Side-chain swaps in a nanobody directed at a Pichiaceae ubiquitin-like domain-containing protein

Target sequence: MVEITIRSLTGRSIPVEIDLQQRVSDLKEVVEVKEGIPPAQQRFLFTGRQLDDDKTLAECGVANGSDLHLVLSLRGGML

Starting nanobody (VHH) sequence: QVQLQESGGGLVQPGGSLRLSCAASGTSSSINFMGWYRQAPGKERELVASISSRDRINYAESVEGRFTISRDNVKNTLYLQMNSLKPEDTAMYYCRDLFTKSWGQGTQVTVSS

The site on this ubiquitin-like protein includes an acidic helix face (Asp26, Glu29, Glu32, with nonpolar Val30 and Val33), a strand carrying Glu17, and loop residues Met1, Asp19, Gln21, Gln22 and Arg23. The starting binder meets it through all three CDR loops and framework residues Tyr37 and Leu47. Numbering is sequential along each chain, without an antibody scheme.

All structures and outcomes here are a structural model's predictions, and none has been verified by measurement. Each variant is built on and compared with the baseline, the best design up to that point. Swaps always refer to binder residues.

Variant 1. Against the target, the Ser53Ile/Leu98Val/Lys101Glu variant is predicted to perform on par with the baseline. In CDR2, Ile53 keeps a backbone hydrogen bond to target Glu29 but trades the serine's other bond for packing. In CDR3, Val98 grazes target Val30 instead of Gln22. Glu101 gives up the lysine's contact with target Met1 and bonds to the Glu17 backbone, at the price of bringing like charges together. Gains and losses may cancel, and the starting design remains the baseline.

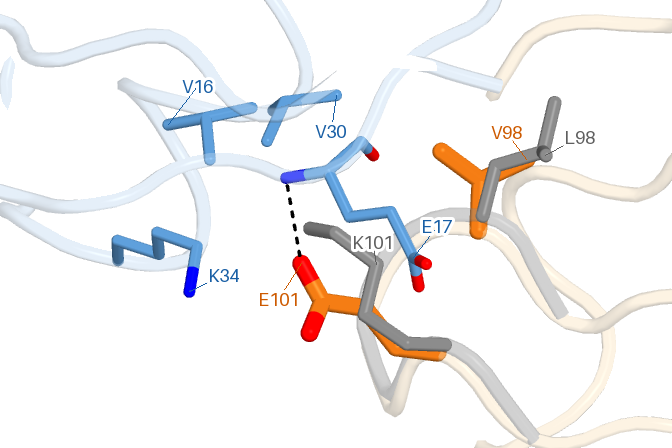
Lys101Glu and Leu98Val near target Glu17 and Val30, with the old binder laid onto the new pose; old side chains are gray, new ones orange and target residues blue. Dashes in these pictures mark polar contacts in a single prediction; the description keeps to bonds found in a majority of the models.

Variant 2. The Phe33Val/Ser50Glu/Ser53Ala variant's affinity is estimated to be far lower than the baseline's, and the model cannot place it reliably. Valine shrinks the CDR1 side chain resting on target Asp26, Glu50 adds negative charge to CDR2 near that same aspartate, and alanine removes the hydroxyl bonded to target Glu29. Any of these could contribute.

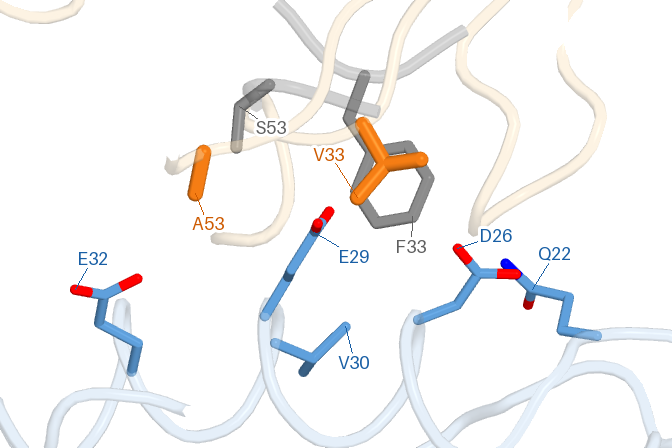
Phe33Val and Ser53Ala near target Asp26, Glu29 and Val30.

Variant 3. In the Ser50Thr/Asn58Gly variant, the modelled hold on the target is weaker, and the binding mode is uncertain. Glycine removes the CDR2 side chain that bonds to and lies against target Arg23. Threonine adds a branch where Ser50 only skims target Asp26. Their effects cannot be separated.

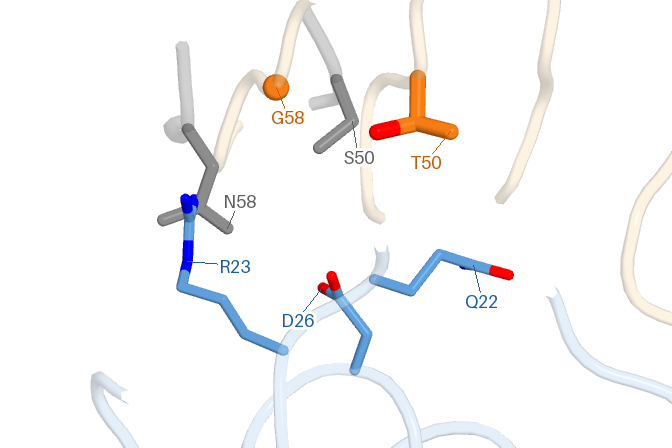
Asn58Gly and Ser50Thr near target Gln22, Arg23 and Asp26.

Variant 4. With Phe33Pro/Ser50Ile, the binder is predicted to bind much less readily, and no dependable complex emerges. Proline removes the ring covering target Asp26 and constrains the backbone, while isoleucine puts nonpolar bulk near the same carboxylate. Lost packing or a distorted binding surface may be responsible.

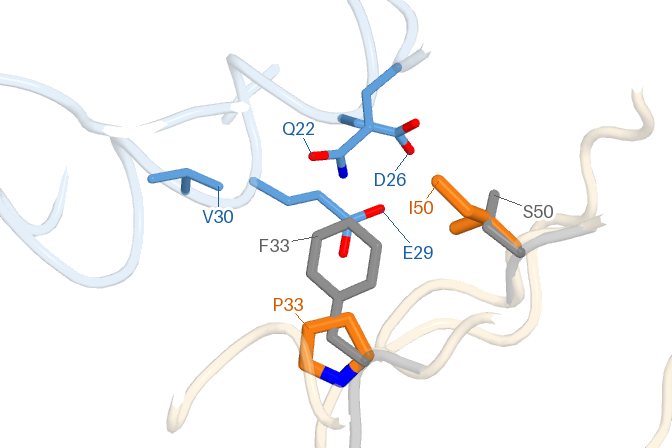
Phe33Pro and Ser50Ile laid onto the earlier pose, near target Gln22, Asp26 and Val30.

Variant 5. For this binder, Arg54Tyr/Asn58Arg/Phe99Ala is expected to hinder binding, and its position on the target is unresolved. Tyrosine cannot reproduce the salt bridge from CDR2 Arg54 to target Glu32. Arg58 brings positive charge toward target Arg23, and alanine removes the CDR3 ring that meets target Val33. Each is a plausible cost.

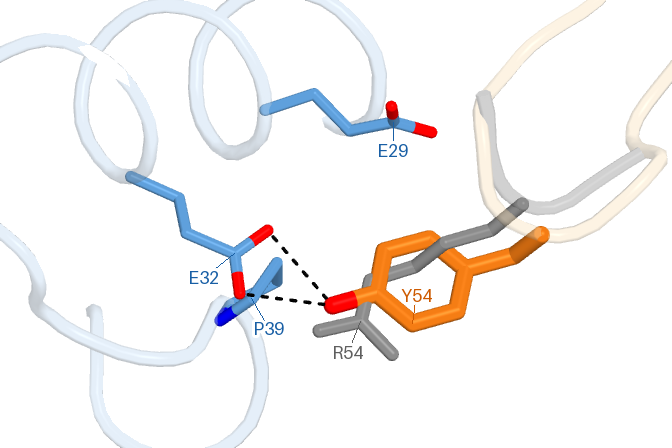
Arg54Tyr near target Glu29, Glu32 and Pro39.

Variant 6. Against the target, the Ser53Ile/Lys101Glu variant is predicted to perform worse than the baseline, with no trustworthy placement. The pair removes a hydroxyl bonded to target Glu29 and reverses a charge beside target Glu17. Variant 1 differs only by also carrying Leu98Val, which suggests that valine offsets the pair's cost.

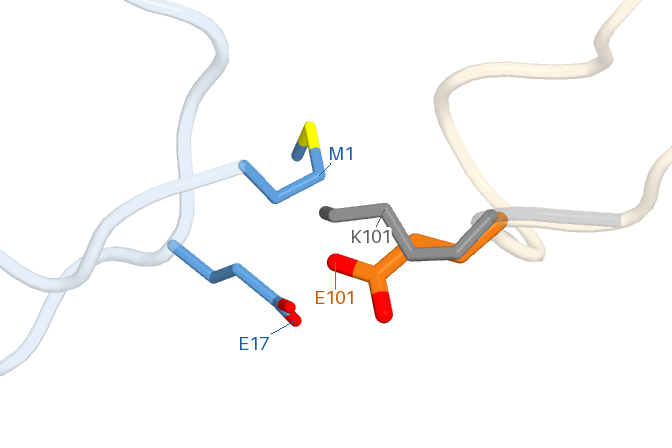
Lys101Glu laid onto the earlier pose, near target Met1 and Glu17.

Variant 7. The Phe33Tyr/Ser53Asn/Leu98Asn variant's affinity is estimated to be lower than the baseline's. Tyrosine adds a hydroxyl to the ring over target Asp26, Asn53 lengthens the polar group facing target Glu29, and Asn98 replaces a leucine at the edge of target Gln22. No reliable complex is obtained, so contacts cannot identify the cause.

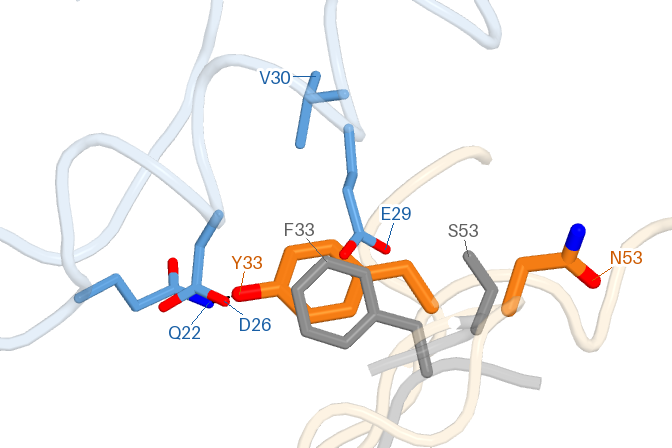
Phe33Tyr and Ser53Asn near target Asp26, Glu29 and Val30.

Variant 8. In the Phe33Ile/Ser53Asn variant, the computed hold on the target is weaker, and the geometry is again in doubt. Isoleucine stays hydrophobic but lacks the flat face that phenylalanine presents to target Asp26. Asparagine may also fit target Glu29 less well than serine, although neither swap is tested alone.

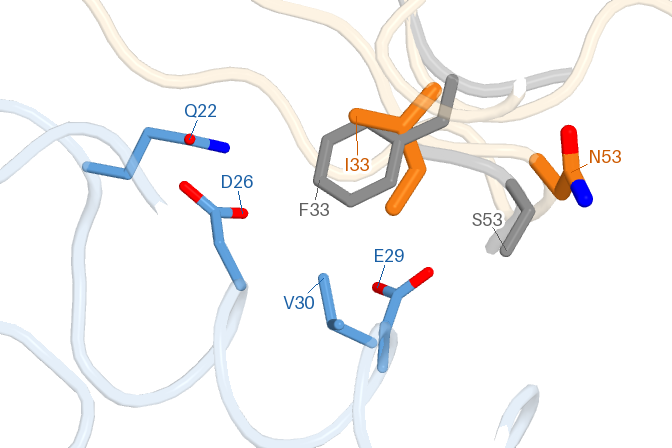
Phe33Ile and Ser53Asn laid onto the earlier pose, near target Asp26, Glu29 and Val30.

Variant 9. With Ser53Ile/Phe99Ile/Lys101Glu, the binder is predicted to bind far more readily. Ile99 lies against both Val30 and Val33 of the target, whereas phenylalanine reaches only Val33. Ile53 and Glu101 engage target Glu29 and Glu17 as in variant 1, and binder Phe33 again gains contact with Val30. Only Phe99Ile separates this design from variant 6, so it makes the difference in this background, probably by fitting the two valines more closely. All three swaps enter the baseline.

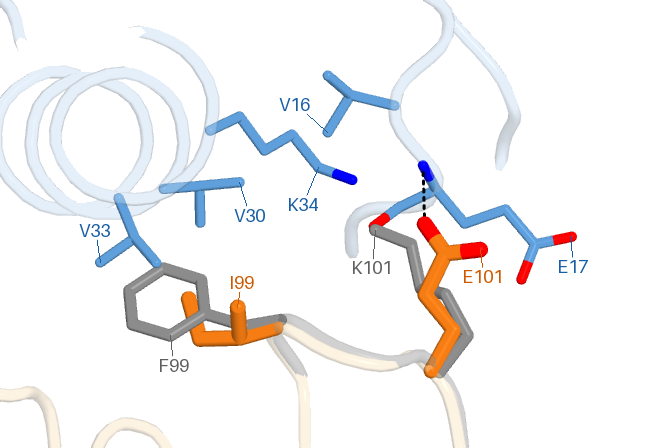
Lys101Glu and Phe99Ile near target Glu17, Val30 and Val33, with the old binder laid onto the new pose.

Variant 10. For this binder, Ser28Asp is expected to be roughly binding-neutral. Neither side chain at this CDR1 position makes lasting contact with the target, so the added charge is probably too distant to matter. Ser28 stays.

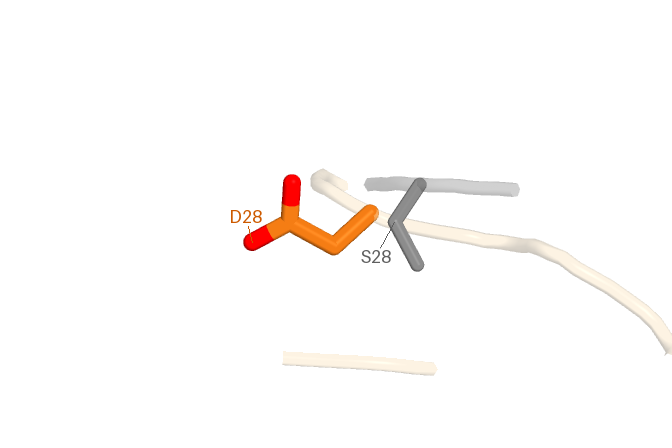
Ser28Asp, with no target residue close enough to be drawn.

Variant 11. Against the target, the Arg96Tyr variant is predicted to perform worse than the baseline. Both CDR3 side chains rest on target Met1, but tyrosine replaces the salt bridge to target Glu17 with a hydrogen bond. Binder Arg54 also loses its bridge to target Glu29, while Leu98 gains packing on Gln22. Arginine's charge may be especially useful with binder Glu101 so near Glu17.

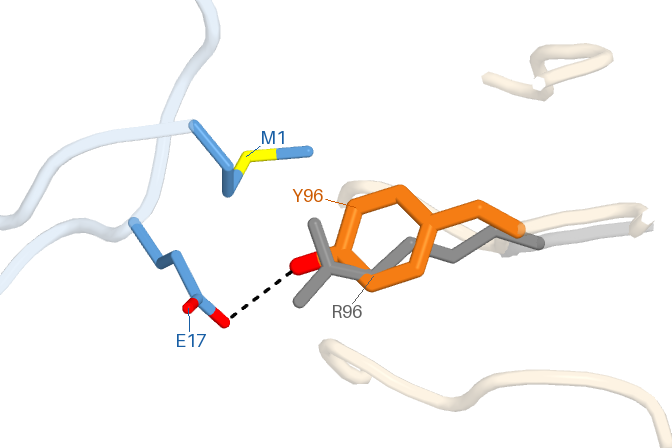
Arg96Tyr near target Met1 and Glu17.

Variant 12. The Ile99Leu variant's affinity is estimated to be lower than the baseline's. Leucine still touches target Val30 and Val33, so local contacts do not explain the drop. Its different branching may shift the binder, since Arg54 loses its salt bridge to target Glu29 and Asn58 gains a hydrogen bond to target Asp26.

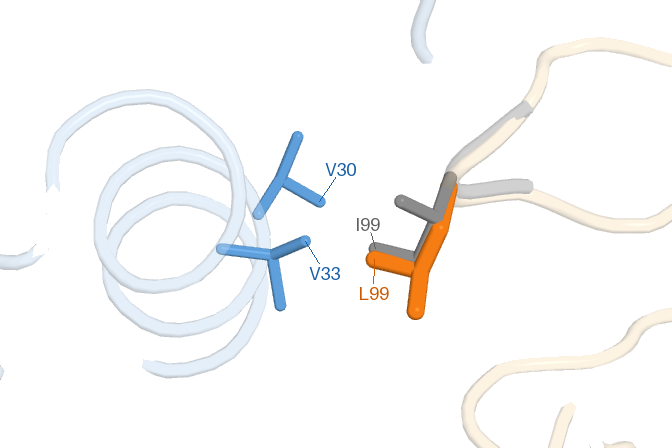
Ile99Leu near target Val30 and Val33.

Variant 13. In the Arg54Lys/Leu98Trp/Ile99Gly variant, the modelled hold is much weaker, with no well-defined complex. Glycine strips away the side chain covering target Val30 and Val33, and tryptophan may crowd the neighboring space. Lysine keeps the charge but lacks the broad guanidinium group with which Arg54 bridges target Glu29 and Glu32.

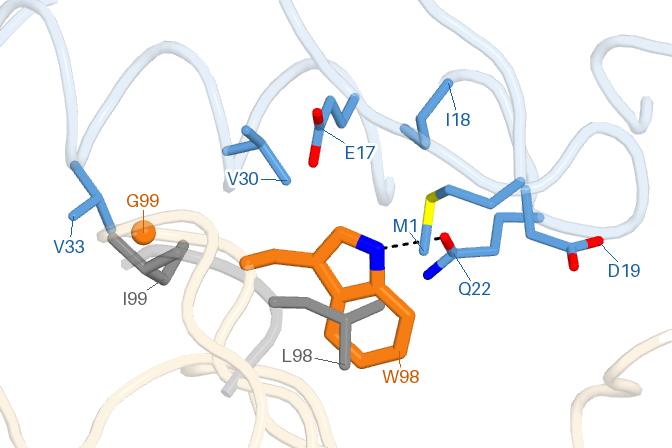
Leu98Trp and Ile99Gly near target Gln22, Val30 and Val33.

Variant 14. With Asn32Lys/Leu98Val, the binder is predicted to bind more readily. CDR1 position 32 has no persistent target contact before or after, Val98 brushes target Val30 instead of Gln22, and binder Tyr37 loses its hydrogen bond to target Asp19. These contacts do not account for the gain. Lysine may attract the acidic surface from a distance, and variants 1 and 6 hint at a benefit from valine, but neither is isolated here. Both swaps join the baseline.

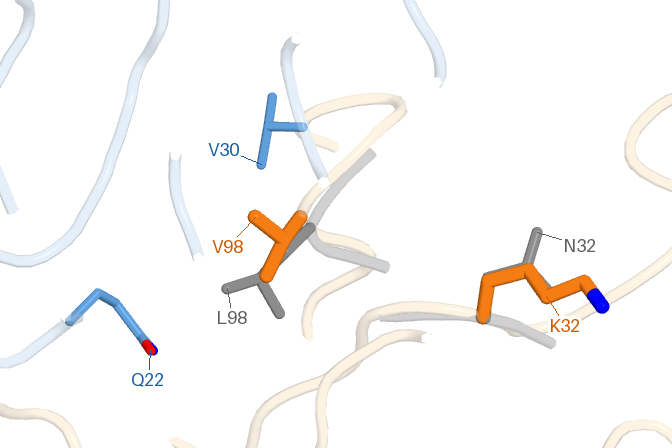
Leu98Val and Asn32Lys, with target Gln22 and Val30.

Variant 15. For this binder, Ser52Asn is expected to help binding. In CDR2, serine bonds only to target Glu29, whereas asparagine bonds to both Asp26 and Glu29 and also packs against Glu29. The longer amide appears to span the two acids well enough to outweigh a lost salt bridge between binder Arg56 and Asp26. Asn52 is carried forward.

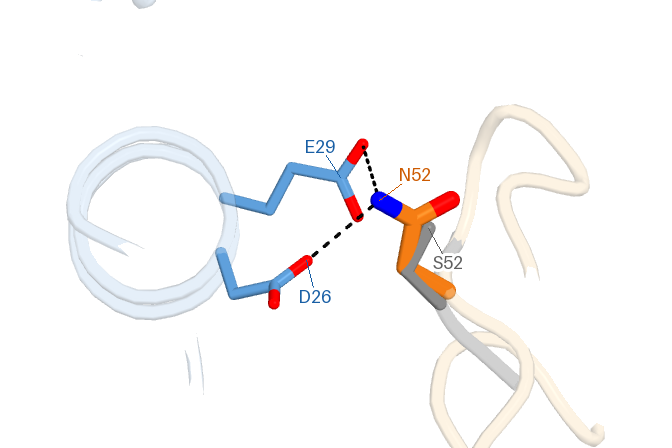
Ser52Asn near target Asp26 and Glu29.

Variant 16. Against the target, the Phe33Arg variant is predicted to perform far worse than the baseline, and cannot be positioned with confidence. Phe33 lies across target Gln22, Asp26 and Val30. Arginine could in principle pair with Asp26, but its flexible, charged side chain is probably a poor substitute for the ring's packing.

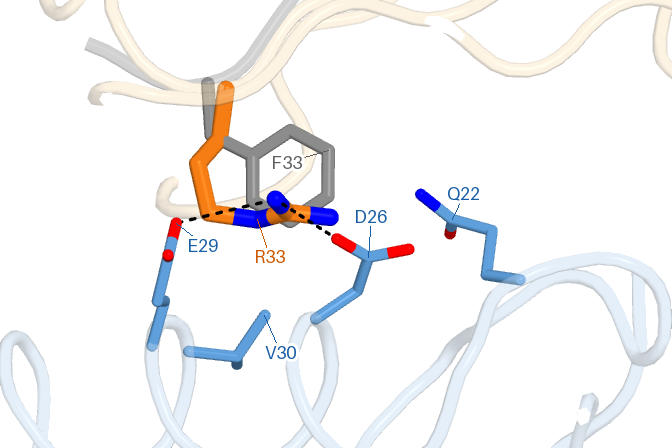
Phe33Arg near target Gln22, Asp26 and Val30.

Variant 17. The Asn52Ala/Arg54Glu/Arg56Tyr variant's affinity is estimated to be far below the baseline's, with no credible binding mode. Alanine removes the hydrogen bonds to target Asp26 and Glu29, and Glu54 sets a negative charge against target Glu29 and Glu32. Arg56 only skims target Ser25, but tyrosine removes another positive charge. Together the swaps probably undo CDR2's match to the acidic helix.

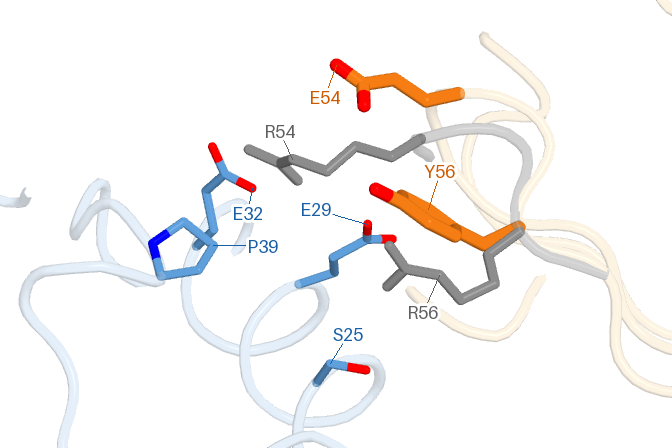
Arg56Tyr and Arg54Glu laid onto the earlier pose, near target Ser25, Glu29 and Glu32.

Variant 18. In the Phe33Glu variant, the computed hold is much weaker, and the placement is unreliable. Glutamate gives up the ring's contacts with target Gln22, Asp26 and Val30, and may repel Asp26. Since both charge signs fare badly here, loss of the ring is the likelier shared cause.

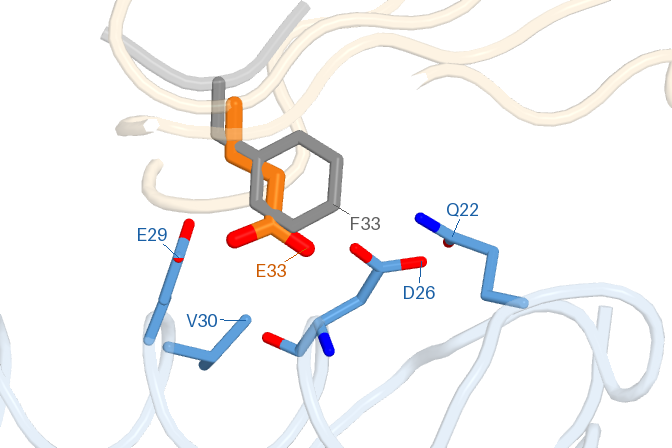
Phe33Glu near target Gln22, Asp26 and Val30.

Variant 19. With Arg54Phe, the binder is predicted to bind far less readily, and the model settles on no convincing complex. Phenylalanine offers bulk but cannot form arginine's salt bridges to target Glu29 and Glu32. This single swap shows the predicted importance of Arg54, most likely through those charge pairs.

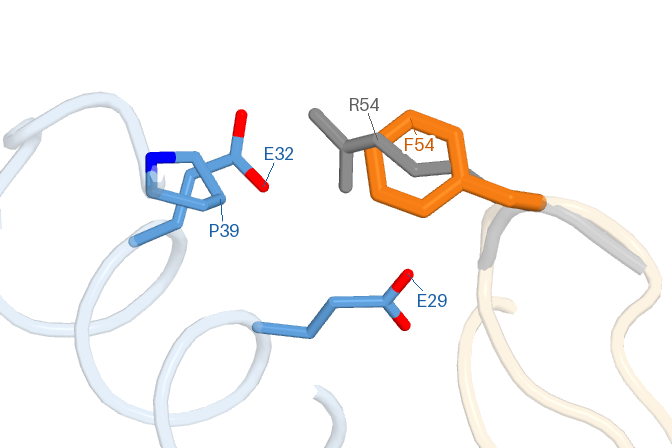
Arg54Phe laid onto the earlier pose, near target Glu29, Glu32 and Pro39.

The best design overall is variant 15, which carries Asn32Lys/Ser52Asn/Ser53Ile/Leu98Val/Phe99Ile/Lys101Glu. It is predicted to bind far better than the starting design, through a confidently modelled interface.

Final nanobody sequence: QVQLQESGGGLVQPGGSLRLSCAASGTSSSIKFMGWYRQAPGKERELVASINIRDRINYAESVEGRFTISRDNVKNTLYLQMNSLKPEDTAMYYCRDVITESWGQGTQVTVSS

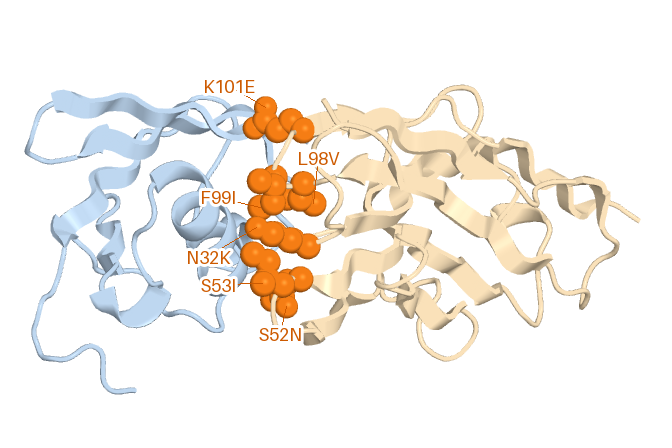
The whole final complex, with the target pale blue, the binder pale orange and side chains that differ from the start shown as orange spheres.

The predictions favor a binder that meets the target's acids with positive charges and hydrogen-bond donors while covering its nonpolar patches closely. On the helix, binder Arg54 bridges Glu29 and Glu32, Asn52 bonds to Asp26 and Glu29, Phe33 spans Gln22, Asp26 and Val30, and Ile99 fits Val30 and Val33. Toward the target's N-terminus, binder Arg96 pairs with Glu17 and joins Tyr37 and Trp103 around Met1. Lys32, Ile53, Val98 and Glu101 are retained, but none shows a benefit as a lone swap because none is tested that way.

The predictions disfavor charged residues at binder position 33, aromatic replacements for Arg54 or Arg96, and even leucine for Ile99. Variants that shrink position 99 to alanine or glycine, or enlarge Ser50, also fare poorly, although always alongside other swaps. This target appears to want arginines at its glutamates, an amide between Asp26 and Glu29, and a phenyl ring and a β-branched hydrophobic side chain over the helix.